User: A phenylalanine sits near a tyrosine on a largely helical, charge-rich face of the target, a YCII-related domain-containing protein from unclassified Austwickia. The starting binder is a 94-residue minibinder.

Target: MPFYAVQYTYTDDAQALEAGRPAHRDYIRSFVEPGLLRASGPYPGADPDSALLIFKADSEKIVQDIIENDPFTRDHLIARHSIHEWRPLIGVFADELDD

Starting binder: SEEEEEEVEEVKKEIKKLIDELREVLKQKGPDQEKVKELFEEIFELIKKEIEKLEKEGRKDEALSVAIIGRGFITLLKQFGLKELAEEVENFLQ

Backbone model:
Amino acid sequence: MPFYAVQYTYTDDAQALEAGRPAHRDYIRSFVEPGLLRASGPYPGADPDSALLIFKADSEKIVQDIIENDPFTRDHLIARHSIHEWRPLIGVFADELDD
Amino acid sequence: SEEEEEEVEEVKKEIKKLIDELREVLKQKGPDQEKVKELFEEIFELIKKEIEKLEKEGRKDEALSVAIIGRGFITLLKQFGLKELAEEVENFLQ
Repeated sequence: MPFYAVQYTYTDDAQALEAGRPAHRDYIRSFVEPGLLRASGPYPGADPDSALLIFKADSEKIVQDIIENDPFTRDHLIARHSIHEWRPLIGVFADELDD
Repeated sequence: SEEEEEEVEEVKKEIKKLIDELREVLKQKGPDQEKVKELFEEIFELIKKEIEKLEKEGRKDEALSVAIIGRGFITLLKQFGLKELAEEVENFLQ
């Protein structure tokens, strides 16, 4: 089961982002228990505001589906995103790689 | 197959459209409760039916794809204070 690194770059609508953040966090948190979300958090001080999400999923399609149904995506608060397959060769996730 | 993938995508599109309709109803002050119930039941029935079909056919990744839409639906319901309805969907998905 591959890892995927996702980066969000948010729009500059700080008020809308603050209003929508609880729904977004609830949604994203729901993938922790199933083991699909491994980590998520903002880049402190980044300009524009942005975040990293680390997924473990059977395909990029599953990651794309998760992003598409994010409340932030529905509300047009994500200016852009990227998805890259990621191999944590060194660190605490290294034992989870299936080679 | 291409036909099977297209069929699932059409059902997912219909579910998302109905969720969008429900979202617009819920944004109204004093939303029409009968319309809310009708849309909720239609959405939830489509989610249940498609997931059950896909699981019976061994199409786990596609079933997960529909379940992800269901998780977005749970979040929408909670966002508008519909905690009992959100729990019904949550119990099915878990």

How does it sit on that face?

Reply: Its third helix lies against target Tyr27, Phe31 and Ile62, while its first helix meets charged residues. All structures and binding effects here come from computer modelling, not measurement. Each round substitutes binder residues in the current lead, the best design so far.

User: Gly72 only grazes target Tyr27, Asn69 and Arg74. Does Gly72Asn raise, lower or preserve binding?

Reply: It lowers predicted binding. Asn72 rests against target Tyr27 and hydrogen-bonds to the Asn69 backbone, but binder Arg23 loses its salt bridge to target Asp75. In this setting, that loss may outweigh the gains.

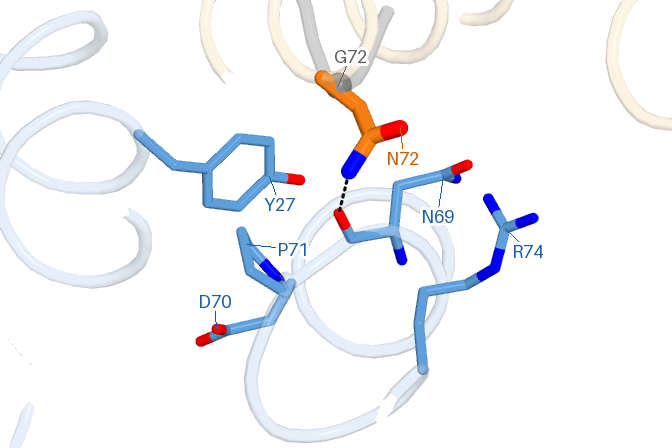
Gly72Asn near target Tyr27 and Asn69, with the old side chain gray, the new one orange and target residues blue. Here and below, any dashes link polar atoms that lie close in one sampled model; only those that persist from model to model count as bonds in the text.

User: Ile68 nestles among target Phe31, Asp65, Ile66 and Asn69. Which way does binding go with Ile68Phe?

Reply: Sharply downward in the prediction, with no reliable placement of the binder. The rigid ring probably does not fit the space that isoleucine fills.

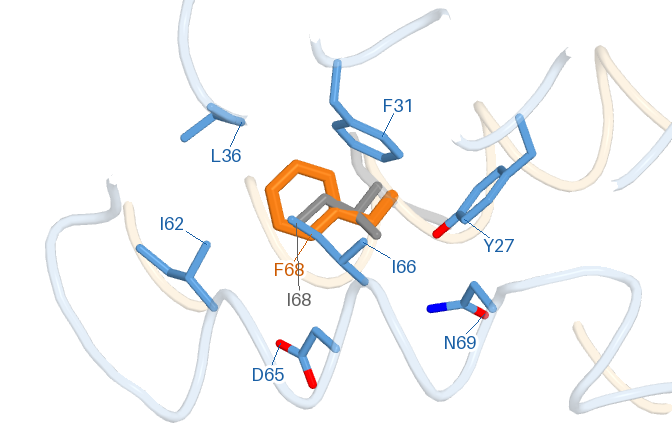
Ile68Phe amid target Phe31, Ile62, Asp65, Ile66 and Asn69.

User: Glu9 brushes target Lys61, Asp61 lies near like-charged target Asp58, Leu64 touches target Leu36 and Ile62, and Lys78 pairs with target Asp26. Where would Glu9Arg/Asp61Glu/Leu64Ala/Lys78Glu move binding?

Reply: Far downward, by prediction, leaving the arrangement uncertain. Lost nonpolar contact at 64 or the charge reversals could be responsible, but none is isolated.

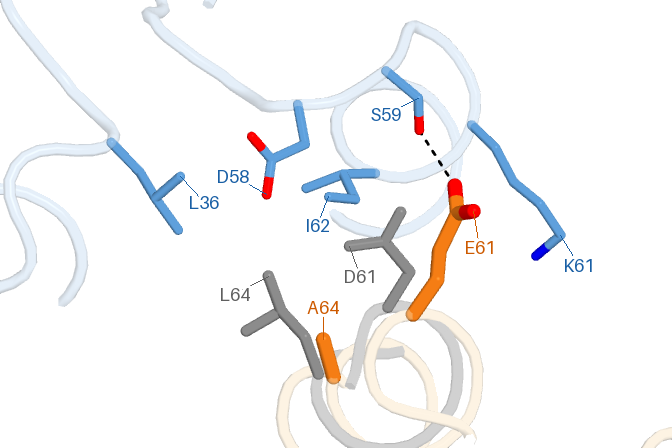
Asp61Glu/Leu64Ala near target Leu36, Asp58, Ser59 and Ile62.

User: Lys17 has no lasting target contact. With Lys17Ser as the only difference, would binding stay the same?

Reply: Yes, predicted binding is about the same. Serine makes no lasting contact either, so the position appears to be outside the interface. The current lead stays.

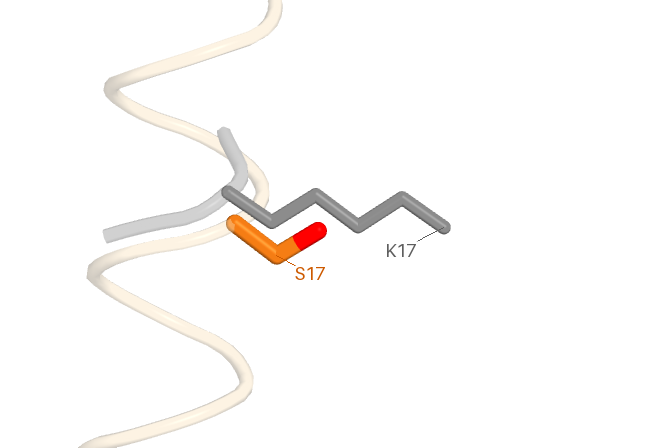
Lys17Ser, with no target residue close enough to draw.

User: Besides Ile68's cluster and Lys78's salt bridge, Arg71 lies against target Tyr27 and Phe31, and Thr75 against target Ala23, Tyr27 and Pro71. What would you anticipate from Ile68Ala/Arg71Gln/Thr75Trp/Lys78Tyr?

Reply: A large predicted decline, with no dependable bound structure. Alanine may leave a cavity and tryptophan may crowd the target, though the effects cannot be separated.

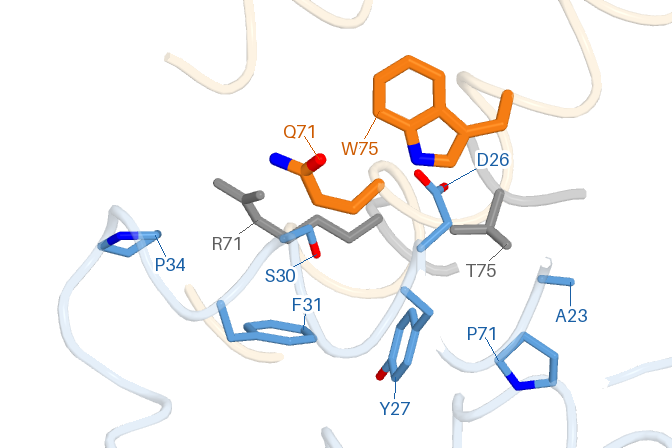
Thr75Trp/Arg71Gln laid onto the earlier design's pose, near target Ala23, Tyr27 and Phe31.

User: Asp61 sits near target Asp58, another negative charge. Does Asp61Glu alone raise, lower or preserve binding?

Reply: It raises predicted binding, and this becomes the current lead. Glu61 hydrogen-bonds to target Ser59 and leans on target Ile62, which binder Ile68 now also touches. The extra methylene probably lets the carboxylate avoid Asp58 and reach a partner. Its earlier failure in combination therefore likely came from the accompanying substitutions.

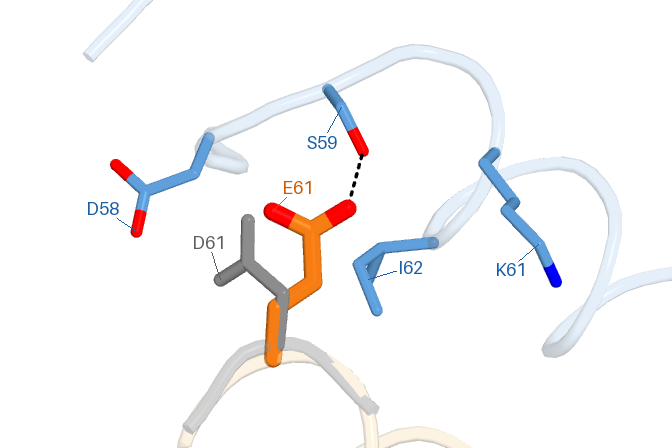
Asp61Glu beside target Asp58, Ser59 and Ile62.

User: Ile68 now touches target Phe31, Ile62, Asp65, Ile66 and Asn69. What is the direction of any change with Ile68Val?

Reply: Steeply downward, in the model. Valine keeps those contacts except Ile62. Binder Arg71 gains a hydrogen bond to the target Ser30 backbone, while binder Lys78 loses target Asp26. With both larger and smaller residues faring badly, this spot seems to need isoleucine's particular shape.

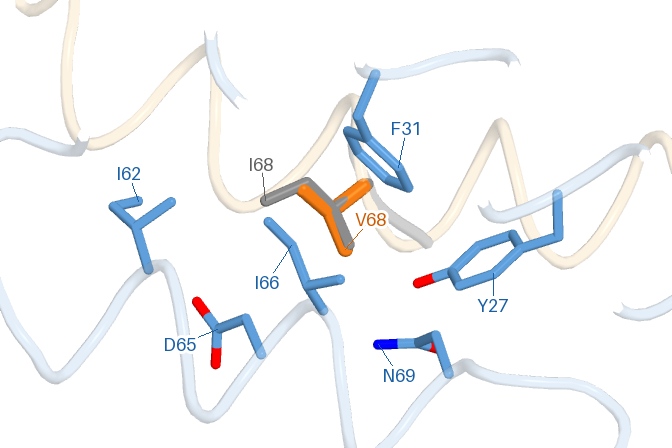
Ile68Val among target Phe31, Ile62, Asp65, Ile66 and Asn69.

User: Ile69 skims target Asn69, and Gln79 rests on target Ala23. In what direction, if any, would Ile69His/Gln79Met move binding?

Reply: Strongly downward, as computed, and the binder finds no convincing position. The modest original contacts explain neither the drop nor which substitution causes it.

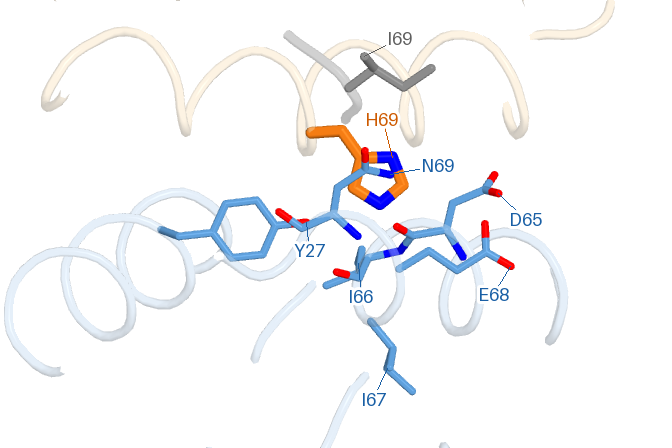
Ile69His laid onto the earlier design's pose, near target Asp65, Glu68 and Asn69.

User: Lys12 is near like-charged target Lys61, Arg23 pairs with target Asp75, Ile69 skims target Asn69, and Gly72's backbone hydrogen-bonds to target Arg74. Would binding stay the same with Lys12Arg/Arg23Gln/Ile69Met/Gly72Lys?

Reply: No, it is predicted to fall greatly, with no trustworthy complex. Removing the charge at 23 or putting a long, positive side chain near target Arg74 might contribute, but neither is tested alone.

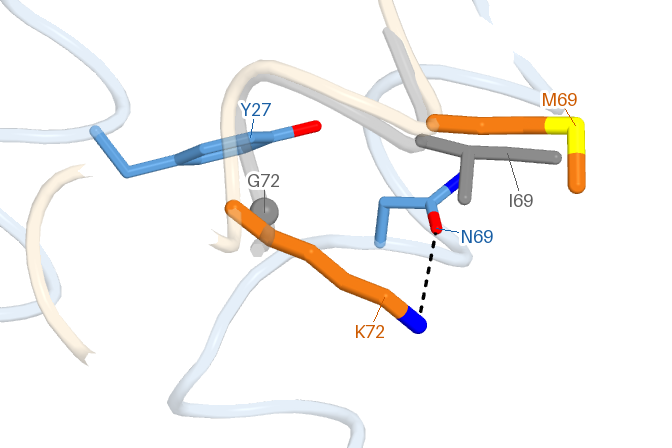
Gly72Lys/Ile69Met near target Tyr27 and Asn69.

User: Arg71 lies across target Tyr27 and Phe31. What would you expect from Arg71Gln?

Reply: Essentially no predicted change, so the current lead stands. Gln71 keeps both rings and adds target Ser30, while binder Thr75 gains contact with target Ala23. Covering the rings seems to matter more than carrying a charge.

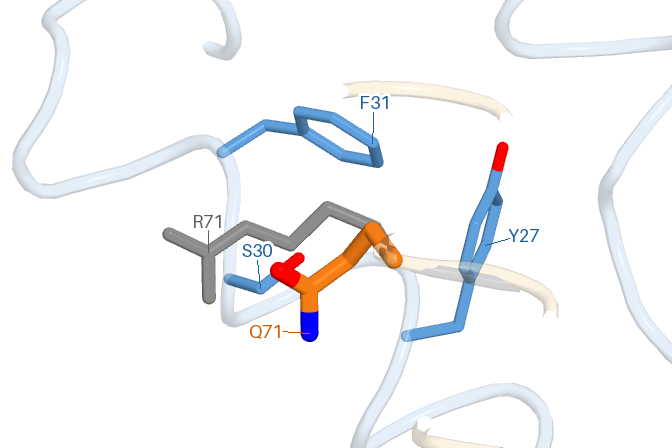
Arg71Gln against target Tyr27, Ser30 and Phe31.

User: Lys12 sits close to target Lys61, also positive. Does Lys12Ala raise, lower or preserve binding?

Reply: It lowers predicted binding greatly, and the binder's placement becomes unclear. Relieving repulsion should help, so that contact does not explain it. Lys12 does pair with target Asp65 in the starting design, which may be the more important role.

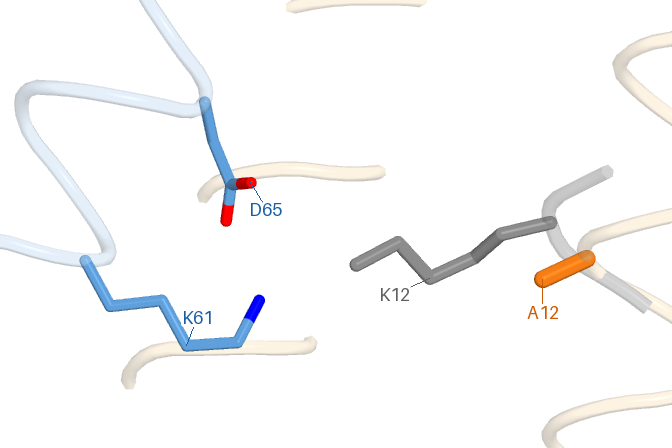
Lys12Ala laid onto the earlier design's pose, near target Lys61 and Asp65.

User: Leu64 touches target Leu36 and Ile62, Ile68 the cluster around target Phe31, Arg71 both target rings, and Gln79 target Ala23. Which way does binding go with Leu64Phe/Ile68Val/Arg71Leu/Gln79Tyr?

Reply: Far downward in the prediction, without a reliable bound arrangement. Ile68Val is very costly alone and could suffice, so little can be concluded about the others.

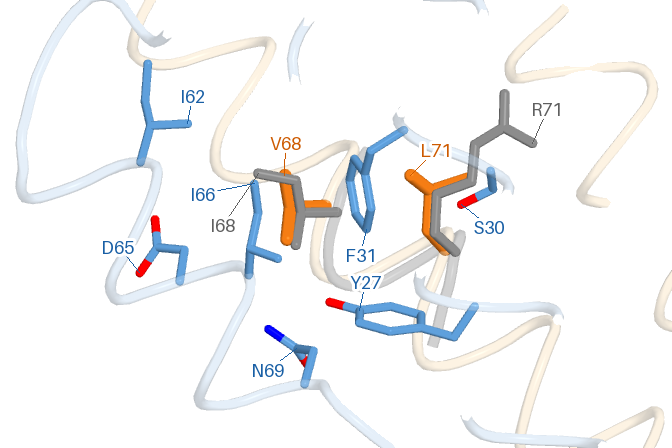
Ile68Val/Arg71Leu near target Tyr27, Phe31, Ile62 and Ile66.

User: Lys16 pairs with target Glu68, Ile69 skims target Asn69, Arg71 covers target Tyr27 and Phe31, and Gly72's backbone bonds to target Arg74. Where would Lys16Arg/Ile69Val/Arg71Ile/Gly72Asn move binding?

Reply: Upward, by prediction, and all four enter the current lead. Arg16 keeps target Glu68 and lies against target Arg74 despite their like charges. Val69 still skims target Asn69, Ile71 covers both rings, and Asn72 touches target Asn69 and hydrogen-bonds to its backbone.

Elsewhere, binder Asp20 gains a salt bridge to target Arg74, and binder Thr75 touches target Ala23. Binder Lys78 loses target Asp26, and binder Glu9 nears like-charged target Asp65. Nonpolar isoleucine plausibly suits the rings, but no single substitution can take the credit. Gly72Asn is unfavorable alone, so its effect may depend on its neighbors.

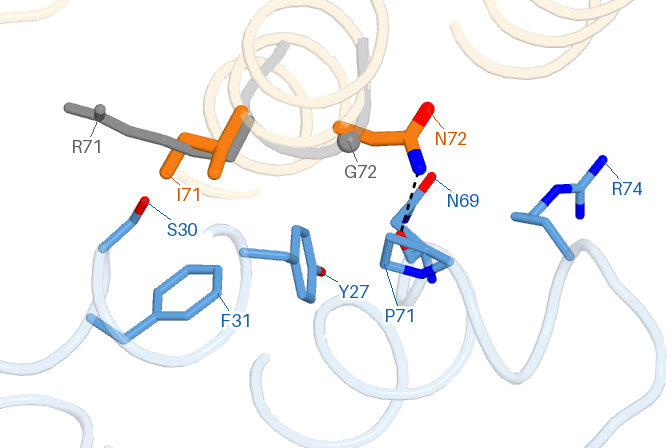
Arg71Ile/Gly72Asn near target Tyr27, Phe31, Asn69 and Arg74.

User: Arg23 now sits near like-charged target Arg74, and Phe40, on the second helix, has no lasting target contact. Would binding stay the same with Arg23Lys/Phe40Tyr?

Reply: No, it is predicted to increase, and both join the current lead. Lys23 forms a salt bridge with target Asp75, while Tyr40 makes no lasting contact. Exchanging repulsion for attraction is a plausible cause, though an indirect effect of Tyr40 cannot be excluded.

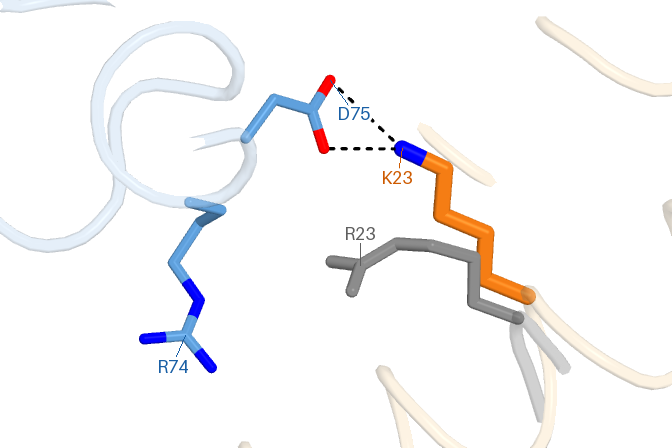
Arg23Lys beside target Arg74 and Asp75.

User: Asp20 forms a salt bridge with target Arg74. What would you anticipate from Asp20Gln?

Reply: About the same predicted binding, so Asp20 stays. Gln20 has no lasting partner, and binder Arg16 no longer lies against target Arg74. Both contacts appear dispensable, perhaps because water competes well for such charged groups.

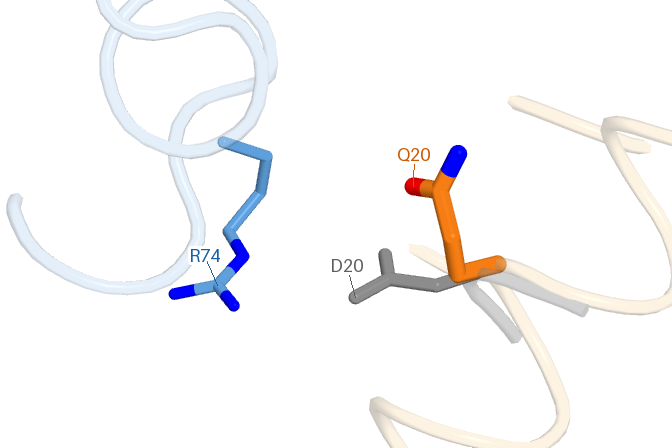
Asp20Gln near target Arg74.

User: Glu9 pairs with target Lys61 while near like-charged target Asp65, and Val69 skims target Asn69. Does Glu9Trp/Val69Ala raise, lower or preserve binding?

Reply: It lowers predicted binding. Trp9 finds no lasting contact, Ala69 still grazes target Asn69, and binder Asn72 gains target Tyr27. The lost salt bridge may be the cost, but the smaller residue at 69 could also matter.

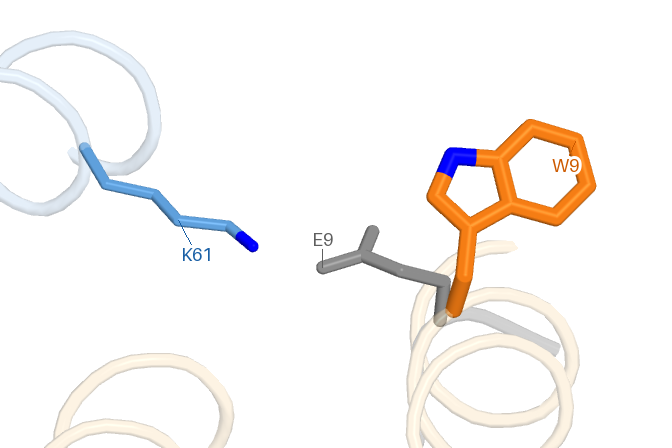
Glu9Trp near target Lys61.

User: Which design comes out best overall?

Reply: The one carrying Lys16Arg/Arg23Lys/Phe40Tyr/Asp61Glu/Ile69Val/Arg71Ile/Gly72Asn. It is predicted to bind far better than the start, with a confidently modelled interface.

Final binder: SEEEEEEVEEVKKEIRKLIDELKEVLKQKGPDQEKVKELYEEIFELIKKEIEKLEKEGRKEEALSVAIVGINFITLLKQFGLKELAEEVENFLQ

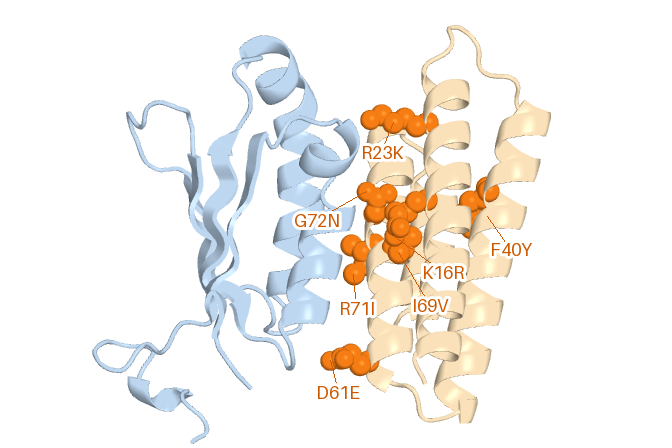
The final complex, with the target pale blue, the binder pale orange and side chains that differ from the start as orange spheres.

User: What does this target want from a binder?

Reply: The predictions favor a closely fitted third helix, centered on Ile68 against target Phe31, Asp65, Ile66 and Asn69. Position 71 covers target Tyr27 and Phe31 and needs no charge, with isoleucine in the best design. Glu61 supplies the reach to target Ser59 and Ile62. The best design also has Leu64 on target Ile62, Thr75 on target Ala23 and Tyr27, and hydrogen bonds from Ser65 to target Asp65 and from Asn72 to the target Asn69 backbone.

On the first helix, they favor complementary charges: binder Glu9, Lys12, Arg16 and Lys23 facing target Lys61, Asp65, Glu68 and Asp75, respectively. Positions 17 and 20 look more forgiving.

They argue most clearly against enlarging or trimming Ile68, cutting Lys12 back to alanine, and introducing Asn72 alone. Aromatic residues at 9, 64, 75, 78 and 79 appear only in unfavorable combinations, so the case against each of those is weaker.